Mutations in a minibinder against phosphopantetheine adenylyltransferase

The target was bacterial phosphopantetheine adenylyltransferase.

Target sequence: MSIAERKAVYAGSFDPLTNGHLWMIEQGLSLFDQLTVAIGINPEKKYTYGIEQRLKILQDTLPNSDNLDIAYFENMYLVDYATQIGASYILRGIRSAHDYEFERGMRHTNSQLKKDITTVFLMPPRDLAEVSSSMVKGLIGPEGWEEHVAKMVPPAVFDVIRAHH

Starting binder sequence: MPKYRIVQDEDGNLILVDAETGDPIIPPEPDDEDKEQVMIIVDTGDNVRTFYARIKDLRIEPLR

Predicted structure:
């Protein structure tokens, strides 16, 4: 496992991937030399889309580039995973300064576990910051939902959503 | 091409420098008219600082 000085992990459930996540990934590829997009699996959580579906969506949507890896991890802290793969950075999205205060509380706990990891928070543009996997899933059902959801997710994700529902 | 780099100085402070010269620069102020400007928070655990910049203009150096 090589260690890149400017290697970052962007972790999430990606259940499903949204245009907000895609924006974050694009920024991460610009900021860092290498970016691992990692699905974090919480064994206690129920997901709408299976891990193989979520991985395939990422593979189909993200660029095929030497500086981008797609992975998953389970049963370990994110900071330990980042250390395992040689990443010195964790990339996180926030929707507001208020969200940062909440994330900082959790970041302090992680910092006590690993002090060599820097966390970089970005606040996406408002129209993207308010798009979430939960919002996408919450819009599915009523007549005409397809038009709304199609604007919030990449085409490959929309195809999976339509087939699933 | 990046215009700026985020680095740590000798005291551990997070600063913005010119990518080419390494000289410290005064960070841009928030600018509501710049739709590409992003709020970026860098948190090393011991130090935290907020910057406003266009991501395409910015690189983060190893922070040690």
């Amino acid at each position: 496992m090589s260690i890149a000085e400017r290697k970052a992990v962007y972790a999430g459930s990606f259940d499903p991937l949204t245009n907000g996540h895609l924006w974050m990934i694009e920024q991460g590829l610009s900021l860092f030399d290498q970016l691992t997009v990692a699905i974090g699996i919480n064994p206690e959580k129920k997901y709408t889309y299976g891990i193989e579906q979520r991985l395939k969506i990422l593979q189909d949507t993200l660029p095929n580039s030497d500086n981008l890896d797609i992975a998953y991890f389970e049963n370990m802290y994110l900071v330990d995973y980042a250390t395992q793969i040689g990443a010195s950075y964790i990339l996180r999205g926030i929707r507001s300064a208020h969200d940062y205060e909440f994330e900082r509380g959790m970041r302090h706990t992680n910092s006590q576990l690993k002090k060599d990891i820097t966390t970089v928070f970005l606040m996406p543009p408002r129209d993207l910051a308010e798009v979430s996997s939960s919002m996408v899933k919450g819009l599915i059902g009523p007549e005409g939902w397809e038009e709304h959801v199609a604007k919030m997710v990449p085409p490959a994700v929309f195809d999976v959503i339509r087939a699933h529902h | 091409m990046p215009k700026y780099r985020i680095v740590q100085d000798e005291d551990g402070n997070l600063i913005l420098v010119d990518a080419e010269t390494g000289d410290p620069i005064i960070p841009p102020e928030p600018d509501d008219e710049d739709k590409e400007q992003v709020m970026i928070i860098v948190d090393t655990g011991d130090n935290v600082r907020t910057f406003y910049a266009r991501i395409k203009d910015l690189r983060i150096e190893p922070l040690r």

Every effect reported here rests on how a structure prediction model rated the interface, so structures and outcomes alike were computed, not measured.

The first variant combined I40L, D43E and L58G, and scored far below the starting binder. In the binder's third strand, Ile40 had rested against target Leu122, while Asp43 made backbone hydrogen bonds with target Arg107 and Thr119. Binder Leu58, in a loop, had only grazed target Ser30 and Leu31. The model could not place the variant reliably, so the loss could not be traced to any one contact.

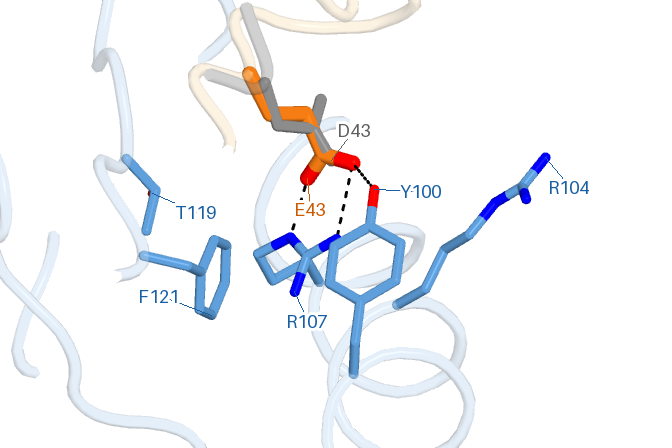
D43E is shown with the old side chain in gray, the new one in orange, and target Tyr100, Arg104, Arg107, Thr119 and Phe121 in blue. In every panel, a dashed line is a polar contact in that particular model; the discussion ignores those that don't recur across predictions.

With M39A, I41F and R59V, predicted affinity decreased. Binder Ala39 kept its backbone bond to target Met123 but lost the side-chain packing. Binder Phe41 reached target Ile94 and Met123 in addition to Tyr100 and Phe121. In the binder's C-terminal loop, Val59 scarcely met target Arg6, and Ile60 lost its bond to Arg6 and its packing against target Tyr89. These losses may have outweighed the ring's wider reach.

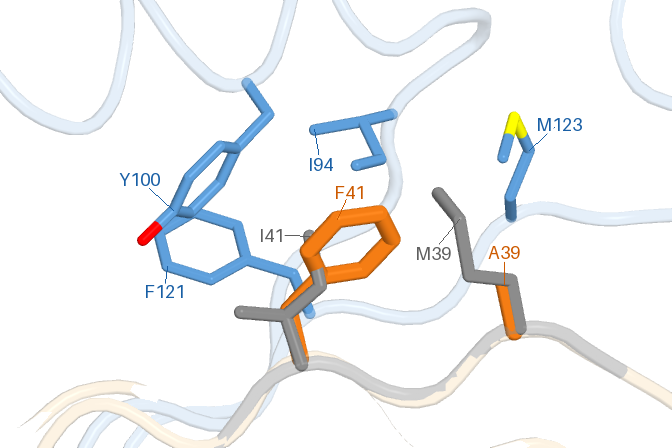
I41F and M39A are shown with target Ile94, Tyr100, Phe121 and Met123.

The pair I55Y and R59D made the binder far less likely to bind, by the model. Binder Ile55, a loop residue, had lain against target Gln27, Leu31 and Leu122, and binder Arg59 had formed a salt bridge with target Asp33. Tyrosine may have crowded that patch, or aspartate may have been repelled by Asp33, but no dependable structure emerged to support either idea.

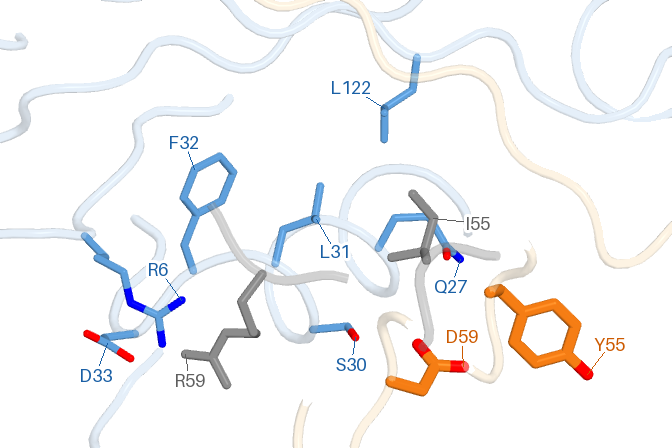
I55Y and R59D are laid onto the earlier design's pose, near target Arg6, Gln27, Leu31, Asp33 and Leu122.

R59Y alone increased predicted affinity, and this variant became the parent sequence, the basis for further mutations. Binder Arg59 had held its positive charge close to that of target Arg6. Tyrosine gave up the salt bridge to target Asp33, but still packed against Arg6 and now formed a hydrogen bond with it. A neutral, polar ring probably suited this neighbor better than a second cation.

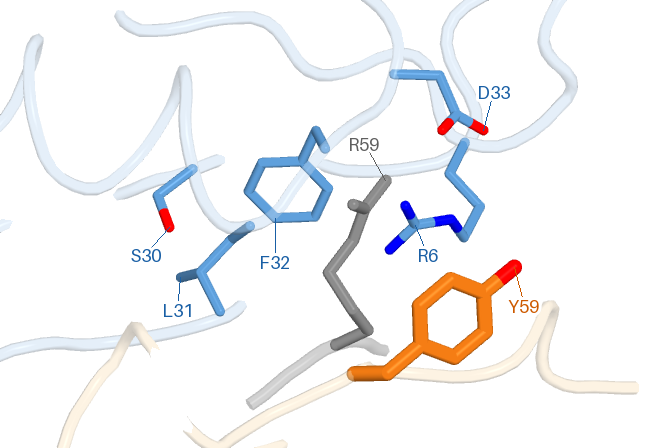
R59Y is shown with target Arg6, Ser30, Leu31, Phe32 and Asp33.

A variant carrying M1P, P24E and E61P scored above the parent sequence, and all three mutations were kept. Binder loop positions 1 and 24 had no lasting contact with the target before or after. Binder Pro61 retained the backbone bond to target Tyr89, and its neighbor Ile60 gained another. Proline may have steadied the loop, although its contribution was not isolated.

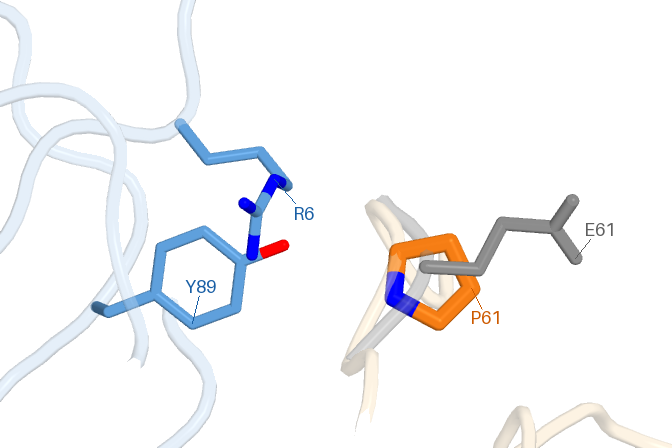
E61P is shown with target Arg6 and Tyr89.

Predicted affinity fell sharply with V38M, I55V and I60L. On the binder strand, Met38 touched target Trp23 and Leu122 as valine had. Binder Val55, however, kept only target Leu31 of its three partners. Binder Leu60 still lay against target Tyr89, but lost Leu31, Val120 and the backbone bonds to Arg6 and Tyr89. A loosened loop was a plausible cause, and the variant was dropped.

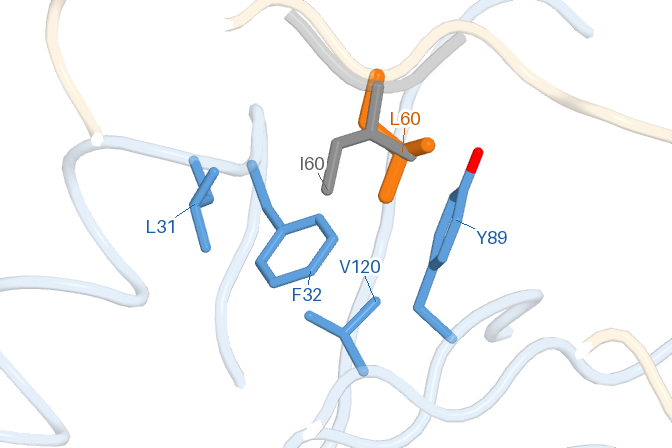
I60L is shown with target Leu31, Phe32, Tyr89 and Val120.

Together, I26P, E33S and K35P left predicted affinity about the same and were not retained. All three lay in binder loops, where neither the old nor the new side chains engaged the target consistently.

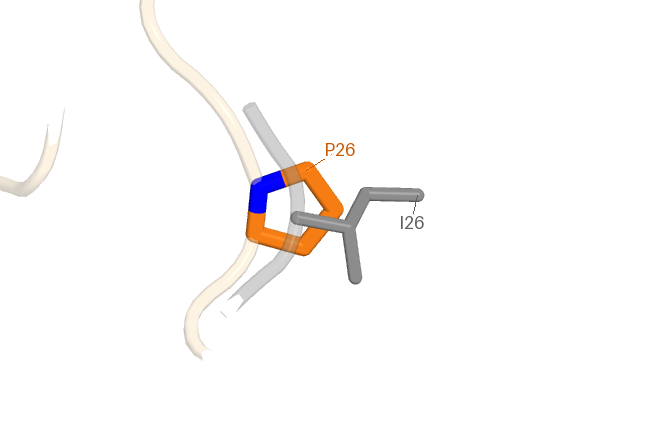
I26P is shown with no target residue close enough to draw.

The variant with M39F and I55V scored about level with the parent sequence, which stayed in place. Binder Phe39 preserved both packing and backbone pairing with target Met123, and this time Val55 kept all three target partners. Binder Asp43 gained a salt bridge to target Arg107 and binder Leu58 met target Leu31, while binder Val38 lost target Leu122 and binder Tyr59 its hydrogen bond to Arg6. Valine was thus tolerated at position 55 here, suggesting that it alone did not explain the earlier fall.

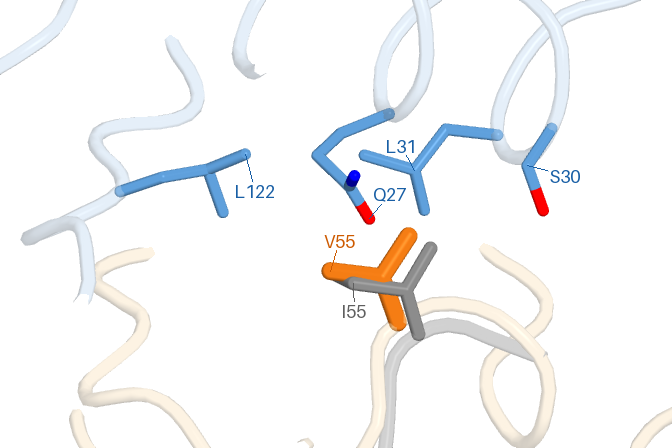
I55V is shown with target Gln27, Ser30, Leu31 and Leu122.

D11N with K35P made binding about as likely as before, by the model, and neither was kept. Each removed a charge from a binder loop position that had no persistent target partner in either form.

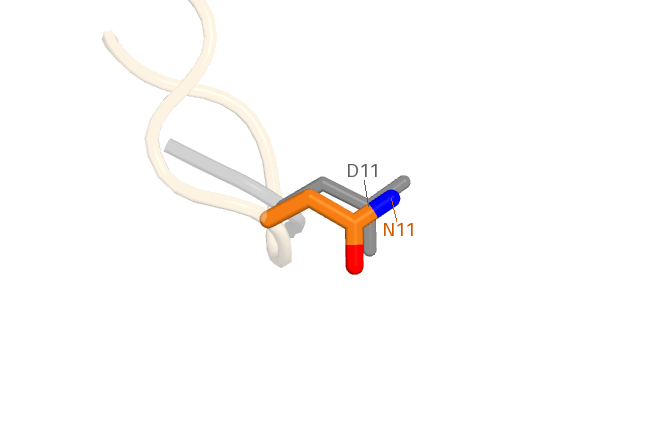
D11N is shown with no target residue near enough to include.

I26P on its own produced no appreciable change in predicted affinity and was set aside. The loop residue still had no stable hold on the target. Elsewhere, binder Arg64 gained a salt bridge to target Asp116, and binder Ile60 lost its backbone bond to target Arg6. These changes may have cancelled, or both may have mattered little.

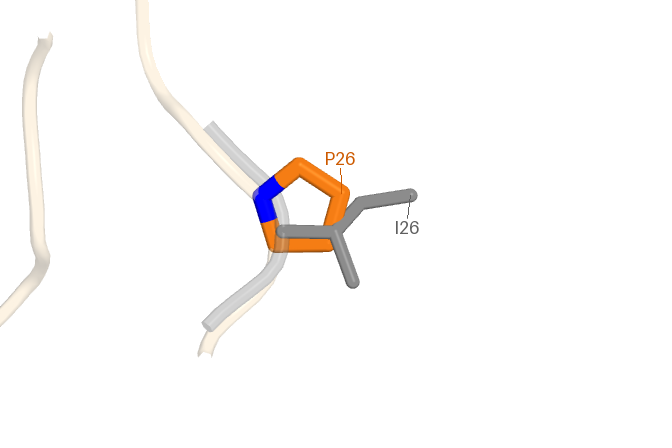
I26P is shown without target residues, none being close enough.

Combining I41L, G45S and Y59W greatly decreased predicted affinity. Binder Leu41 kept the strand's contacts with target Tyr100 and Phe121, binder Ser45 reached from its loop to target Lys115, and binder Asp43 paired with target Arg107. Binder Trp59 still lay against target Arg6 but lacked tyrosine's hydrogen bond. That bond had vanished without penalty in the M39F and I55V variant, so the contacts did not fully explain the drop.

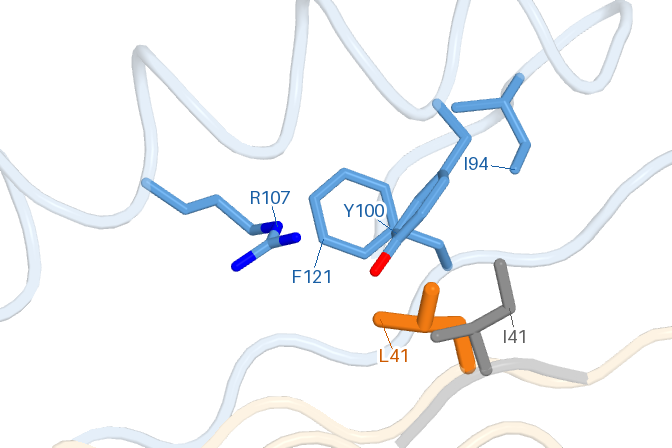
I41L is shown with target Ile94, Tyr100, Arg107 and Phe121.

With A19G and A53L, the binder was more likely to bind, by the model, and both mutations entered the parent sequence. Neither position 19, in a loop, nor position 53, in the fourth strand, made regular contact with the target, but binder Leu58 now settled against target Leu31. An indirect effect through the binder's own fold was possible, though it could not be assigned to either mutation.

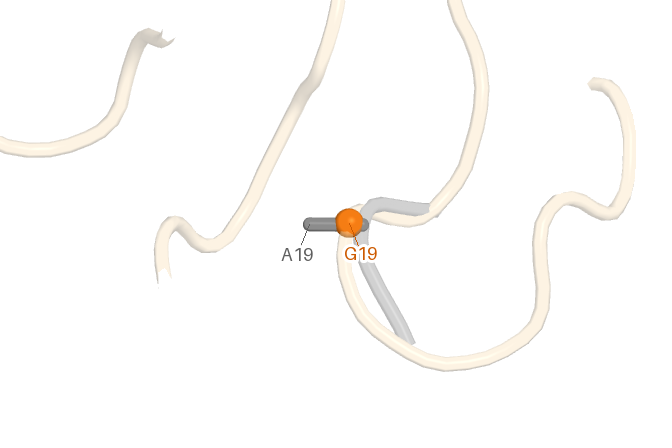
A19G is shown with no target residue within drawing range.

V42Y with I55T scored far below the new parent sequence. Binder Val42 had only brushed the target from the third strand, whereas tyrosine bonded to target Tyr89 and packed against it, Thr118 and Val120. Binder Thr55 formed hydrogen bonds to target Gln27 and Ser30 but left Leu122. Along the binder loop, Leu58 lost its packing, and Tyr59 and Ile60 lost their bonds to target Arg6 and Tyr89, although Ile60 gained target Leu31 and Phe32. The new contacts apparently did not repay the rearrangement.

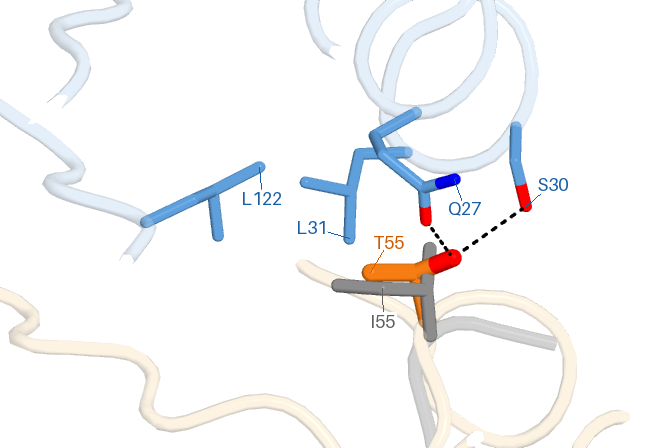
I55T is shown with target Gln27, Ser30, Leu31 and Leu122.

The single mutation Y59G caused a large decrease in predicted affinity. Glycine hardly reached target Arg6, against which tyrosine had both packed and bonded, and binder Ile60 lost its backbone bond to target Tyr89. The ring probably supplied direct contact, while glycine's flexibility may also have unsettled the adjoining backbone.

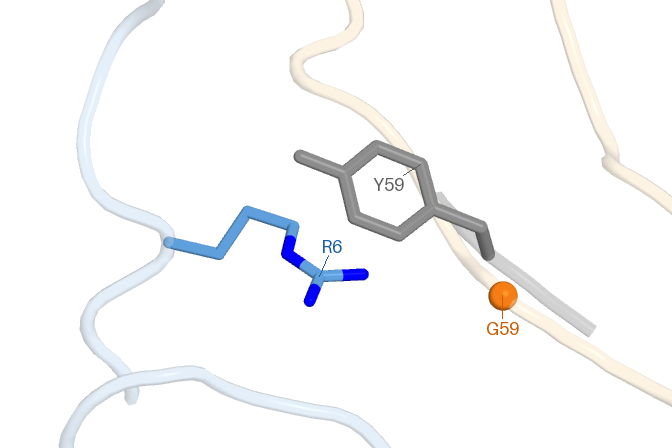
Y59G is shown with target Arg6.

I41Q and I55L together made binding much less likely, by the model. Binder Gln41 kept its contacts with target Tyr100 and Phe121, and binder Leu55 added target Gln27 to Leu31 and Leu122. Binder Leu58 lost Leu31, and target Val120 exchanged binder Ile60 for Ile40 as a partner. Placing a polar amide against two aromatic residues may have been costly, but the changed branching at position 55 could also have contributed.

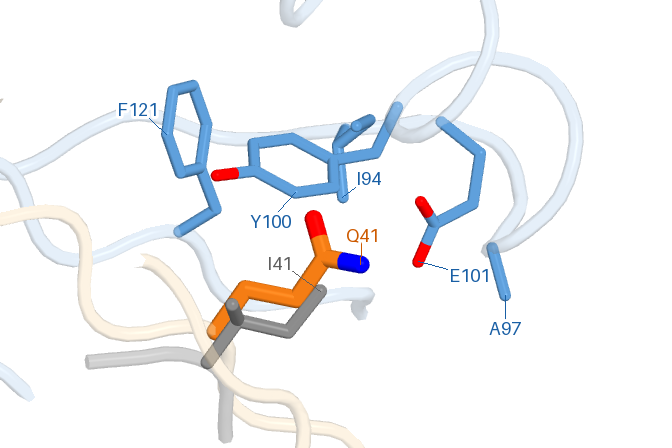
I41Q is shown with target Ile94, Ala97, Tyr100, Glu101 and Phe121.

V48F scored about the same as the parent sequence and was not adopted. In the binder's fourth strand, valine had just skimmed target Tyr100, whereas phenylalanine lay against both Tyr100 and Arg104. There was evidently room for a ring, but filling it brought no clear predicted benefit.

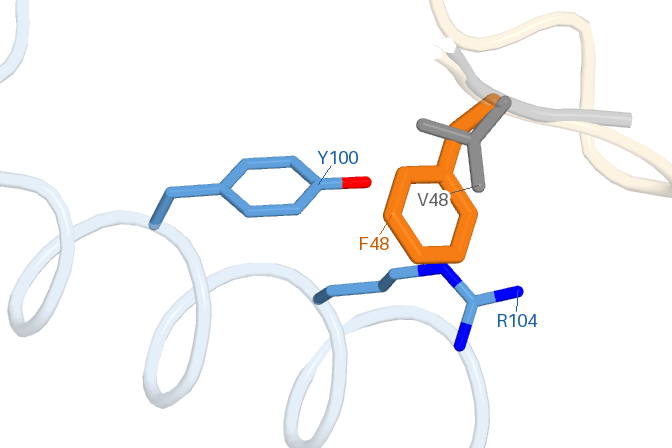
V48F is shown with target Tyr100 and Arg104.

The best design therefore carried M1P, A19G, P24E, A53L, R59Y and E61P. It scored far above the starting binder, and its interface was predicted with confidence.

Final binder sequence: PPKYRIVQDEDGNLILVDGETGDEIIPPEPDDEDKEQVMIIVDTGDNVRTFYLRIKDLYIPPLR

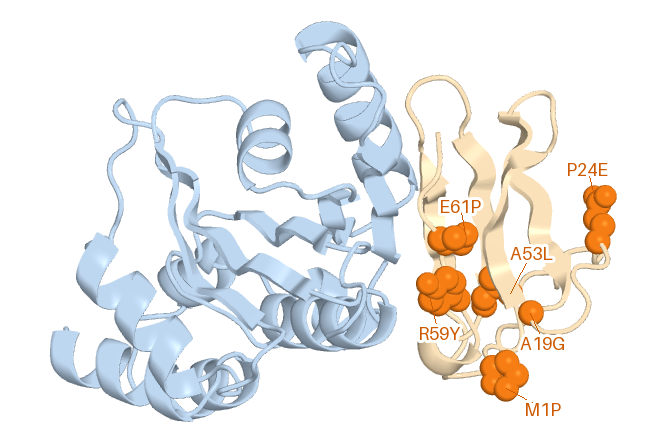
The final complex is shown with the target in pale blue, the binder in pale orange, and side chains that differ from the start as orange spheres.

The predictions favored a binder strand whose backbone paired with target Met123, Phe121 and Thr119 through positions 39, 41 and 43. Its hydrophobic side chains covered the adjacent target surface: Val38 on Trp23 and Leu122, Met39 on Met123, Ile40 on Leu122, and Ile41 on Tyr100 and Phe121. Phenylalanine appeared acceptable at position 39, while every replacement of Ile41 scored lower, though always alongside other mutations. Just beyond the strand, binder Asp46 formed a salt bridge with target Lys115.

In the binder's C-terminal loop, the predictions favored aliphatic residues at positions 55 and 58 against target Leu31, and isoleucine at 60 against target Tyr89 and Val120, with the backbone of positions 60 and 61 bonded to Tyr89. The best-supported preference was for tyrosine at position 59, a neutral ring beside target Arg6. They argued against arginine or glycine there and, less directly, against polar or bulky residues at position 55 and changes that pulled Ile60 from its partners. Added contacts alone did not reliably raise predicted affinity, especially when existing ones in this loop were lost.